# An antibody interface on a Nocardioides acetyltransferase

A tryptophan projecting from a helix is the most distinctive residue of this site on a GNAT superfamily N-acetyltransferase from Nocardioides. Charged residues surround it, and glycine-containing loops complete the surface. The binder is an antibody Fv, with its heavy and light chains each numbered sequentially. All structures and binding outcomes here are computed predictions, and none has been tested by experiment.

Target sequence: MDAMVVRNLRPGDEQAVAALVASCSEECLRDRFFGVVADPVARLAAQVREAVWEGCATAAFGYGDVMVALAVGLPDRSGTTWDLGLLVCDEWQGVGVGTLLLHRLVSEAESAGALPVALVEAANARARRLARRLHRSRRGCSLRVEIA

Starting design: VH: QVQLQQSDAELVKPGASVKISCKASGYTSDLSYIHWAKQKPEQGLEWIGYINTHLGITKYNEKFKGKATLTADKSSSTAYMQLNSLTSEDSAVYFCKRFKRTHWGQGTTLTVSS VL: DIQMTQSPASLSVSVGETVTITCRASENTDFRLAWYQQKQGKSPQLLVYAASWLADGVPSRFSGSGSGTQYSLKINSLQSEDFGSYYCQHAYKYPITFGGGTRLEIK

This is the structural model for those sequences.
Amino acid sequence: MDAMVVRNLRPGDEQAVAALVASCSEECLRDRFFGVVADPVARLAAQVREAVWEGCATAAFGYGDVMVALAVGLPDRSGTTWDLGLLVCDEWQGVGVGTLLLHRLVSEAESAGALPVALVEAANARARRLARRLHRSRRGCSLRVEIA
Amino acid sequence: QVQLQQSDAELVKPGASVKISCKASGYTSDLSYIHWAKQKPEQGLEWIGYINTHLGITKYNEKFKGKATLTADKSSSTAYMQLNSLTSEDSAVYFCKRFKRTHWGQGTTLTVSS
Amino acid sequence: DIQMTQSPASLSVSVGETVTITCRASENTDFRLAWYQQKQGKSPQLLVYAASWLADGVPSRFSGSGSGTQYSLKINSLQSEDFGSYYCQHAYKYPITFGGGTRLEIK
């Protein structure tokens, strides 16, 4: 955990994103995309490409520079809100990496003058606990959580 | 695709004001951040500022505070830039654009002449 | 304010040659850099965004590279339609600033 590197994504990180998706269980991917998608690598890559330029994409890398978690913030069409998404590979869930990435993403959205918004399924207790931890650890946190 | 259509070229006298329009066609909800830039002949581009048409929030390059005023009309999907107290230094082509996107308006040529 | 220094200011080259235009930022722009092409009398058109990604429809003879404060636009095997002016622009923080431009003339 303490050897983890966190940075924003850039052109050239496409293989790391693909590897992260490949390392995730089907359940992890269903939680991220609110269901089964035909090509999760392509879909996440498209979101990352948009976020790198229009919003923010940030990731955590473990040993051997392997991406273990990825968070993206995408502005809506009006630019007033950022839709946040988080993918944490199964082995790294529950150890604080998700909270760390969301903290960075919320800060970036606030700096851009946007409201960060996360849509979470009611059944996803892990995501709901993560949002509560972020609100406790961040004074005046503007993250809005919407339950699907 | 969103297209940005700007108002026609203007010929005005020093000391006057002018209001340049930038109308979006396509999805009107995409007209949120409209940026404006100035380009004098054979010179580079200068960023003037933006307006968030949803929130009415503006930000200006300090160089253009007092010179430019940005407004918008959400119902007509139109952003406006008013330029005041015109001098020959204001003669330029003015562009509207969506920031970080490919779509620029066609430009509005402003000529300030006595 | 981030100052964008672009070089060269002008360049005269023949069709088929390779051209490199550079853009130096006074501080880190973290890959939030775009390149535009502007033909005489037209609005600028996006060529490259995020330092190295090509905009839709841009020929592969164009490429962008760089990081931090140093960025480049490269045009391989120059075509006659490539003449015009080129500008870099950062998208890192306000105010947005542009490089001074490079006029590319075909010999």
């Amino acid at each position: 955990m303490d050897a983890m590197v966190v940075r924003n994504l850039r052109p050239g990180d496409e293989q790391a994103v693909a590897a992260l998706v490949a390392s995730c269980s089907e359940e992890c991917l269903r939680d991220r995309f609110f269901g089964v998608v035909a090509d999760p690598v392509a879909r996440l890559a498209a979101q990352v490409r948009e976020a790198v330029w229009e919003g923010c994409a940030t990731a955590a890398f473990g040993y051997g520079d392997v991406m273990v978690a990825l968070a993206v913030g995408l502005p809506d069409r009006s630019g007033t809100t950022w839709d946040l998404g988080l993918l944490v590979c199964d082995e790294w869930q529950g150890v604080g990496v998700g909270t760390l990435l969301l903290h960075r993403l919320v800060s970036e959205a606030e700096s851009a003058g946007a409201l960060p918004v996360a849509l979470v399924e009611a059944a996803n207790a892990r995501a709901r606990r993560l949002a509560r931890r972020l609100h406790r650890s961040r004074r005046g946190c503007s993250l809005r959580v919407e339950i699907a | 695709q969103v297209q940005l259509q700007q108002s026609d070229a203007e010929l005005v006298k020093p000391g006057a004001s002018v209001k340049i329009s930038c109308k979006a066609s396509g999805y009107t909800s995409d007209l949120s951040y409209i940026h404006w830039a100035k380009q004098k002949p054979e010179q580079g581009l200068e960023w003037i500022g933006y307006i968030n048409t949803h929130l009415g929030i503006t930000k200006y390059n300090e160089k253009f505070k007092g010179k430019a005023t940005l407004t918008a009309d959400k119902s007509s999907s139109t952003a406006y830039m008013q330029l005041n107290s015109l001098t020959s230094e204001d003669s330029a082509v003015y562009f509207c654009k969506r920031f970080k996107r490919t779509h620029w308006g066609q430009g509005t040529t402003l000529t300030v002449s006595s | 304010d981030i100052q964008m220094t672009q070089s060269p200011a002008s360049l005269s080259v023949s069709v088929g040659e390779t051209v490199t235009i550079t853009c130096r930022a006074s501080e880190n722009t973290d890959f939030r850099l775009a390149w535009y092409q502007q033909k005489q009398g037209k609005s600028p058109q996006l060529l490259v965004y995020a330092a190295s990604w090509l905009a839709d429809g841009v020929p592969s003879r164009f490429s962008g590279s760089g990081s931090g404060t140093q960025y480049s636009l490269k045009i391989n095997s120059l075509q006659s339609e490539d003449f015009g002016s080129y500008y870099c622009q950062h998208a890192y923080k306000y105010p947005i600033t542009f490089g001074g431009g490079t006029r590319l003339e075909i010999k």

At the start, target Trp53 lies against light Ala34, Tyr49 and Ala91 and heavy Lys100. The heavy chain also reaches the target loop running from Arg77 to Thr80, while the light chain covers target Arg10 and Pro11. Each round makes a mutation in the best design so far, the incumbent, and is judged against it.

## Aspartates at the edges of the site

Round 1 puts glycine in place of light Asp30, which only grazes target Asn8. The mutant comes out far behind in the prediction, and the starting design remains the incumbent. No reliable model of the complex emerges. So faint a contact cannot explain the loss, though the aspartate may help shape its own loop or provide a useful charge.

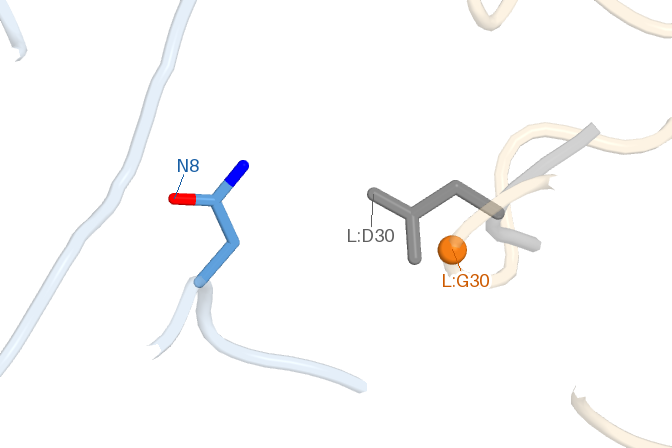
Glycine in place of light Asp30 near target Asn8, with the old side chain in gray, the new residue in orange and the target's residues in blue. These views use one predicted model apiece and draw its polar contacts as dashes; the text counts only contacts that most of the models share.

Round 2 tries threonine in place of heavy Asp30, which forms a salt bridge with target Arg77. Predicted affinity is lower, and the aspartate stays. Threonine only brushes the arginine, and being neutral it cannot pair with the positive charge, a likely contributor to the decline.

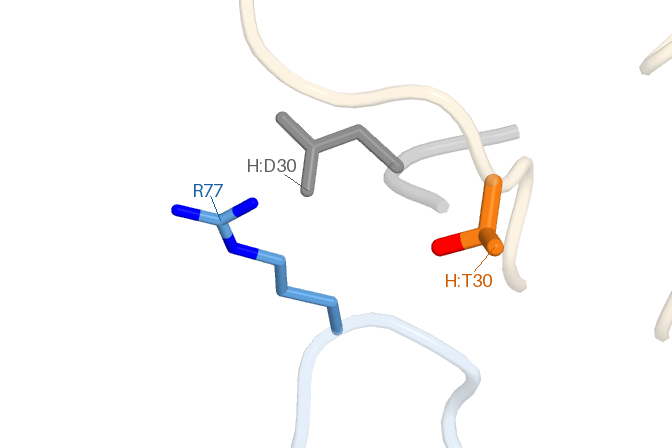
Threonine in place of heavy Asp30, shown with target Arg77.

## The first heavy-chain loop

In round 3, glycine goes in place of heavy Ser32, which rests against target Ser78 and hydrogen-bonds to its backbone. This design is predicted to bind better and becomes the incumbent.

Glycine itself makes only light contact with target Ser78 and Thr80, but its neighbours rearrange. Heavy Asp30 gains a hydrogen bond to target Ser78, heavy Asn52 bonds to the backbone of target Gly113, and heavy Phe99 settles against target Glu54. Heavy Leu55 leaves target Thr80, and light Arg32 loses its bond to target Gly55. Removing the side chain plausibly gives the loop the room and flexibility to sit better on the target.

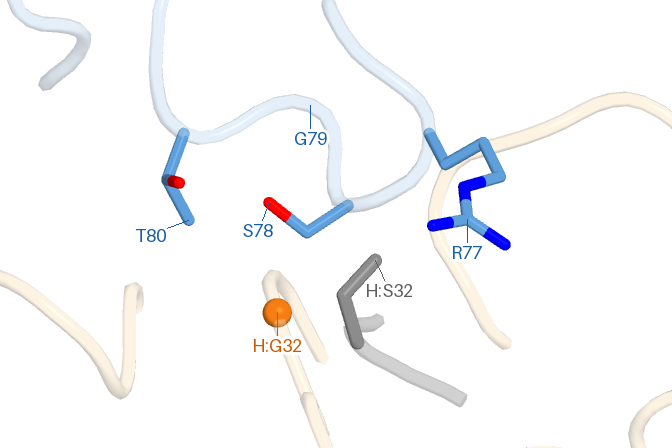
Glycine in place of heavy Ser32, shown with target Arg77, Ser78, Gly79 and Thr80.

Round 4 places lysine in place of heavy Tyr33. In the incumbent, this tyrosine lies against target Gly79 and Gly113, hydrogen-bonds to the backbone of target Ala112, Gly113 and Ala114, and pairs its own backbone with that of target Ser78. The mutant ranks better in the prediction and is carried forward.

Lysine keeps the backbone pairing and the bond to Ala112. Heavy Tyr50 now bonds to the backbone of target Ser111 and Gly113, and heavy Leu55 returns to target Thr80, although heavy Asp30 loosens its hold on Ser78. Target residues 111 to 114 lie at the end of a helix, where exposed carbonyl oxygens typically welcome a positive charge. A slender lysine may suit that setting while leaving space for Tyr50.

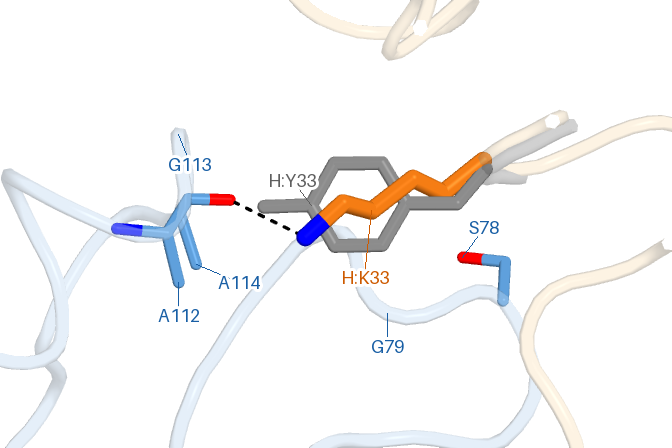
Lysine in place of heavy Tyr33, shown with target Ser78, Gly79, Ala112, Gly113 and Ala114.

## Beside the target tryptophan

Round 5 introduces tyrosine in place of light Ala91, whose methyl group sits against target Trp53. The mutation is predicted to be tolerated, with no clear gain, so alanine is retained.

The ring also lies against Trp53. Light Arg32 exchanges its bonds to the backbone of target Val52 and Trp53 for a salt bridge with target Glu108. Heavy Leu55 shifts from target Thr80 to Leu115, and heavy Asn52 moves onto Thr80. The gains and losses appear to cancel.

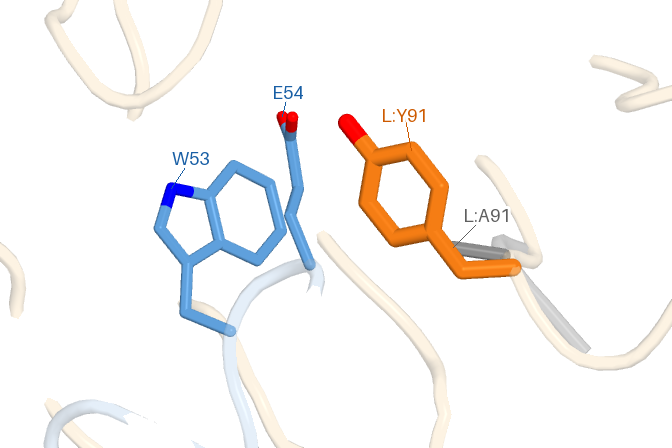
Tyrosine in place of light Ala91, shown with target Trp53 and Glu54.

## The heavy chain along target residues 77 to 80

Round 6 sets asparagine in place of heavy His54, which both touches and hydrogen-bonds to target Thr80. Predicted affinity is higher, and the mutant takes over as incumbent, now carrying heavy Gly32, Lys33 and Asn54. Asparagine makes the same contacts as histidine, so they do not explain the gain. Its smaller amide may simply meet the threonine with better geometry.

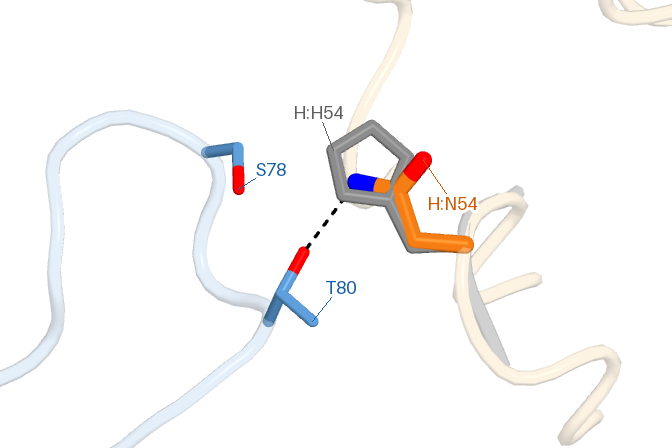
Asparagine in place of heavy His54, shown with target Ser78 and Thr80.

Round 7 returns to threonine in place of heavy Asp30. By now the aspartate has no salt bridge and merely skims target Ser78. The design is predicted to bind far worse and is set aside.

Threonine skims Ser78 just as lightly. Heavy Asn52 replaces Leu55 on target Thr80, light Phe31 gains contact with target Pro11, and light Tyr49 bonds to target Arg49. These shifts hardly account for so large a drop. The aspartate may act through longer-range attraction to target Arg77, or by steadying its own loop.

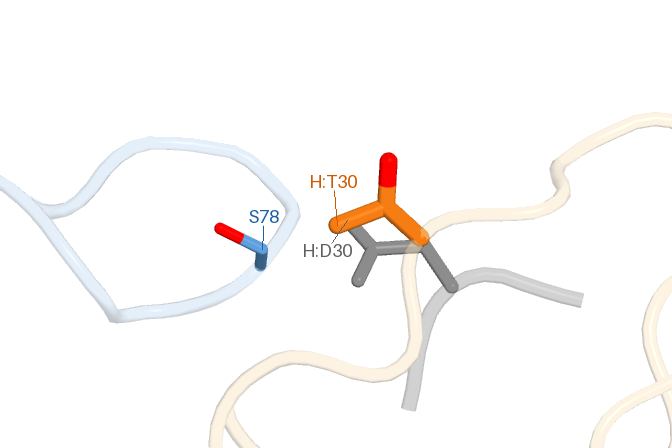
Threonine in place of heavy Asp30, shown with target Ser78.

## The light chain near target Arg10

Round 8 tests tyrosine in place of light Phe31, which lies against target Arg10. The predicted ranking is essentially unchanged, and the incumbent stands. Tyrosine makes the same contact, and its hydroxyl finds no new partner. Either ring probably offers the flat face against which an arginine likes to stack.

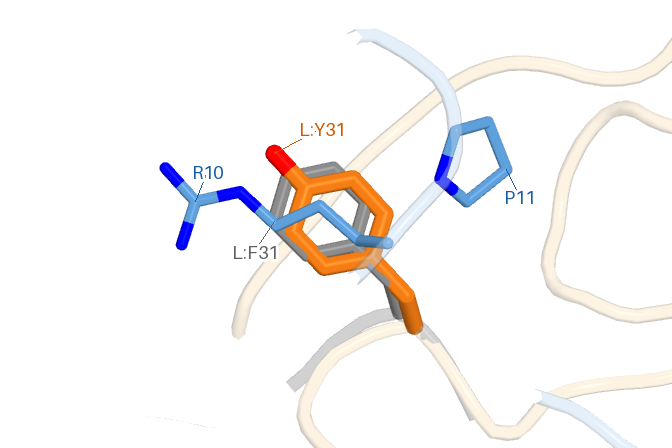
Tyrosine in place of light Phe31, shown with target Arg10 and Pro11.

In round 9, leucine stands in place of light Asp30, which lies at the fringe of target Asn8 and Arg10. The mutation is predicted to be severely damaging and is dropped.

Leucine has no lasting contact with the target. Light Tyr49 gains a bond to target Arg49, but across the interface heavy Tyr50 loses its bonds to target Ser111 and Ala112 and its packing on Ala112. Since glycine also fares badly here, the aspartate's charge or polarity may help position the whole Fv, perhaps through attraction to Arg10.

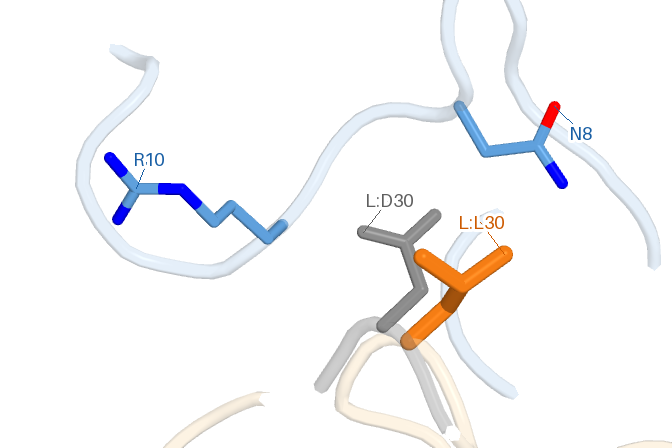
Leucine in place of light Asp30, shown with target Asn8 and Arg10.

## The heavy-chain edge near target Ser78

Round 10 puts serine in place of heavy Asp30, still in only marginal contact with target Ser78. This variant comes out behind in the prediction, leaving the incumbent unchanged. Serine is equally marginal, and heavy Asn52 again replaces Leu55 on target Thr80. Serine lacks threonine's branching, so the missing carboxylate is the likelier common cause of the losses at this position.

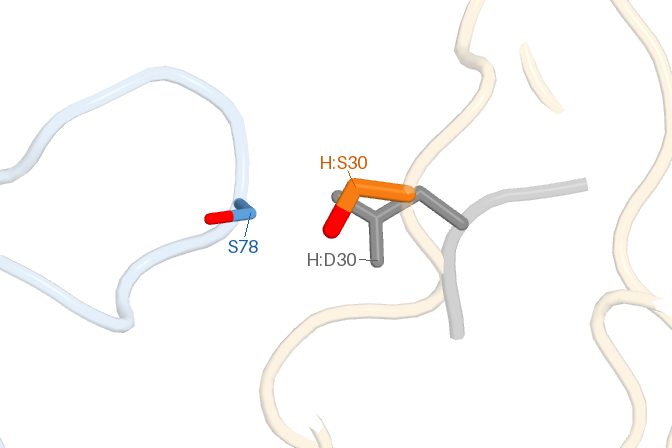
Serine in place of heavy Asp30, shown with target Ser78.

## The light-chain framework

Round 11 brings aspartate in place of light Tyr49, a framework residue that rests against target Trp53. Predicted affinity is much lower, and the tyrosine is kept. The mutant yields no dependable binding pose, so its contacts cannot be read. It presumably suffers from trading an aromatic surface for a charge that is costly to bury and may be repelled by target Glu50 and Glu54.

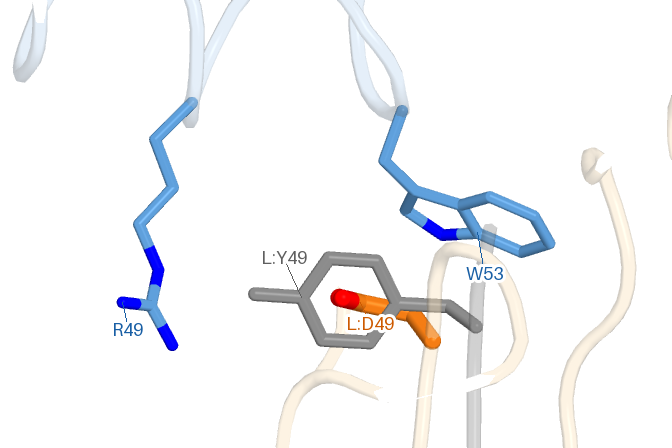
Aspartate in place of light Tyr49, shown with target Arg49 and Trp53.

## The heavy chain across both target loops

Round 12 restores tyrosine in place of heavy Lys33, which bonds to the backbone of target Ala112 and pairs backbone to backbone with target Ser78. The reversion ranks far worse in the prediction, so lysine remains.

Tyrosine touches more of the target, lying against Gly79, Thr80 and Ala112 and bonding to the backbone from Ala112 to Ala114. Heavy Asn52 also gains contact with Thr80. Yet the Ser78 pairing disappears, and heavy Tyr50 loses its bond to target Ser111 and its packing on Ala112 and Gly113. Together with round 4, this suggests that the two tyrosines compete for the same stretch of target.

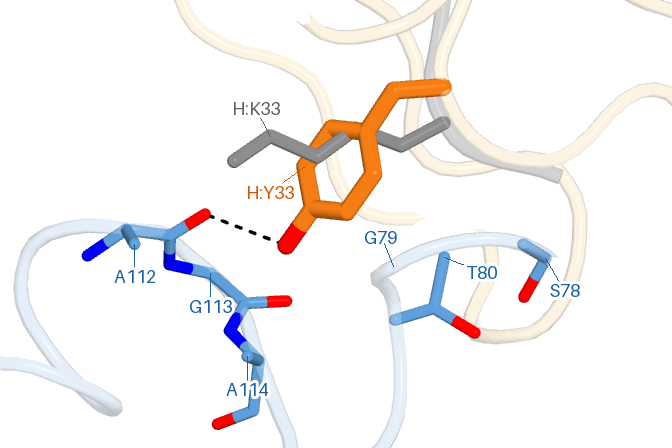
Tyrosine in place of heavy Lys33, shown with target Ser78, Gly79, Thr80, Ala112, Gly113 and Ala114.

Round 13 has proline in place of heavy Tyr50, which covers target Ala112 and Gly113 and bonds to the backbone from Ser111 to Gly113. The mutant is predicted to bind worse and is not adopted.

Proline makes no sustained target contact. Heavy Asn52 also loses its bond to target Gly113 and heavy Phe99 leaves target Glu54, while light Tyr49 gains a bond to target Arg49. Proline lacks both the reach and the hydroxyl of tyrosine, and it may distort the binder's backbone as well.

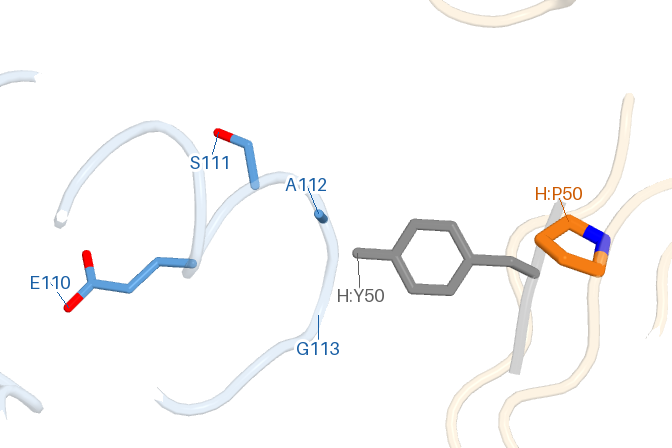
Proline in place of heavy Tyr50, shown with target Glu110, Ser111, Ala112 and Gly113.

Round 14 tries histidine in place of heavy Gly32, which makes only glancing contact with target Ser78. In the prediction it falls far behind the incumbent, and glycine stays.

Histidine lies against target Arg77 and Ser78 and bonds to their backbone, and light Arg32 regains its bond to target Gly55. However, heavy Lys33 loses its pairing with Ser78, and heavy Tyr50 loses its bonds to target Ser111 and Ala112. As serine is also inferior to glycine, a side chain here probably holds the neighbouring residues away from their best positions.

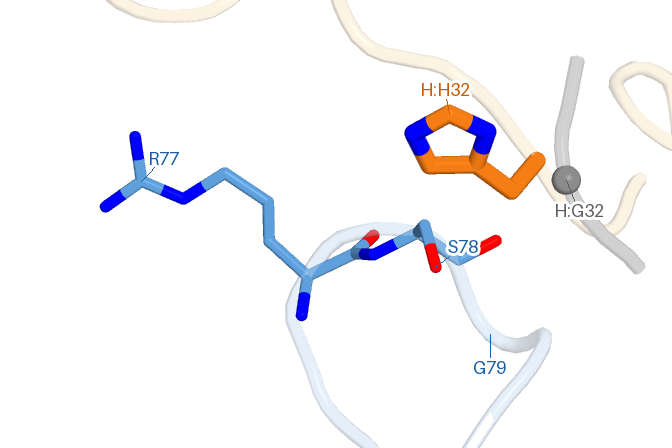
Histidine in place of heavy Gly32, shown with target Arg77, Ser78 and Gly79.

## The resulting complex

The best design overall is the incumbent from round 6, with glycine in place of heavy Ser32, lysine in place of heavy Tyr33 and asparagine in place of heavy His54. It is predicted to bind far better than the starting design, and its interface is modelled with confidence.

Final design: VH: QVQLQQSDAELVKPGASVKISCKASGYTSDLGKIHWAKQKPEQGLEWIGYINTNLGITKYNEKFKGKATLTADKSSSTAYMQLNSLTSEDSAVYFCKRFKRTHWGQGTTLTVSS VL: DIQMTQSPASLSVSVGETVTITCRASENTDFRLAWYQQKQGKSPQLLVYAASWLADGVPSRFSGSGSGTQYSLKINSLQSEDFGSYYCQHAYKYPITFGGGTRLEIK

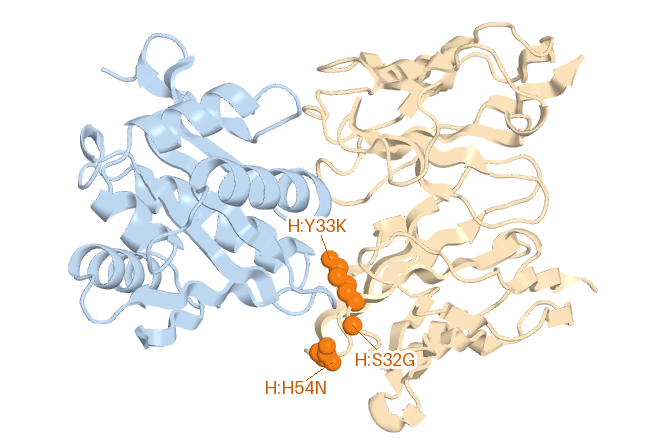
The whole final complex, with the target in pale blue, the binder in pale orange and the side chains that differ from the start as orange spheres.

## What this target wants from a binder

Around target Trp53, the predictions favor a largely nonpolar cradle, with an aromatic residue at light 49 and either alanine or tyrosine at light 91. Phenylalanine and tyrosine serve equally at light 31, against target Arg10. Light Trp53 covers target Pro11, Arg49 and Val52, heavy Phe99 lies on target Glu54, and heavy Lys100 pairs with target Glu50, although these binder positions are not varied.

Along the target loops, the predictions favor close recognition of the backbone. Glycine at heavy 32 appears to make room, lysine at heavy 33 links target Ser78 and Ala112, and tyrosine at heavy 50 engages target Ser111 to Gly113. Asparagine is preferred to histidine at heavy 54, facing target Thr80. Aspartate is favored at position 30 of both chains, despite its faint direct contacts.

The changes to avoid, by these predictions, are neutral replacements for either aspartate, an acidic residue at light 49, proline at heavy 50, and rings at heavy 32 or 33. Those rings make additional contacts of their own, but apparently at the expense of more valuable ones made by their neighbours.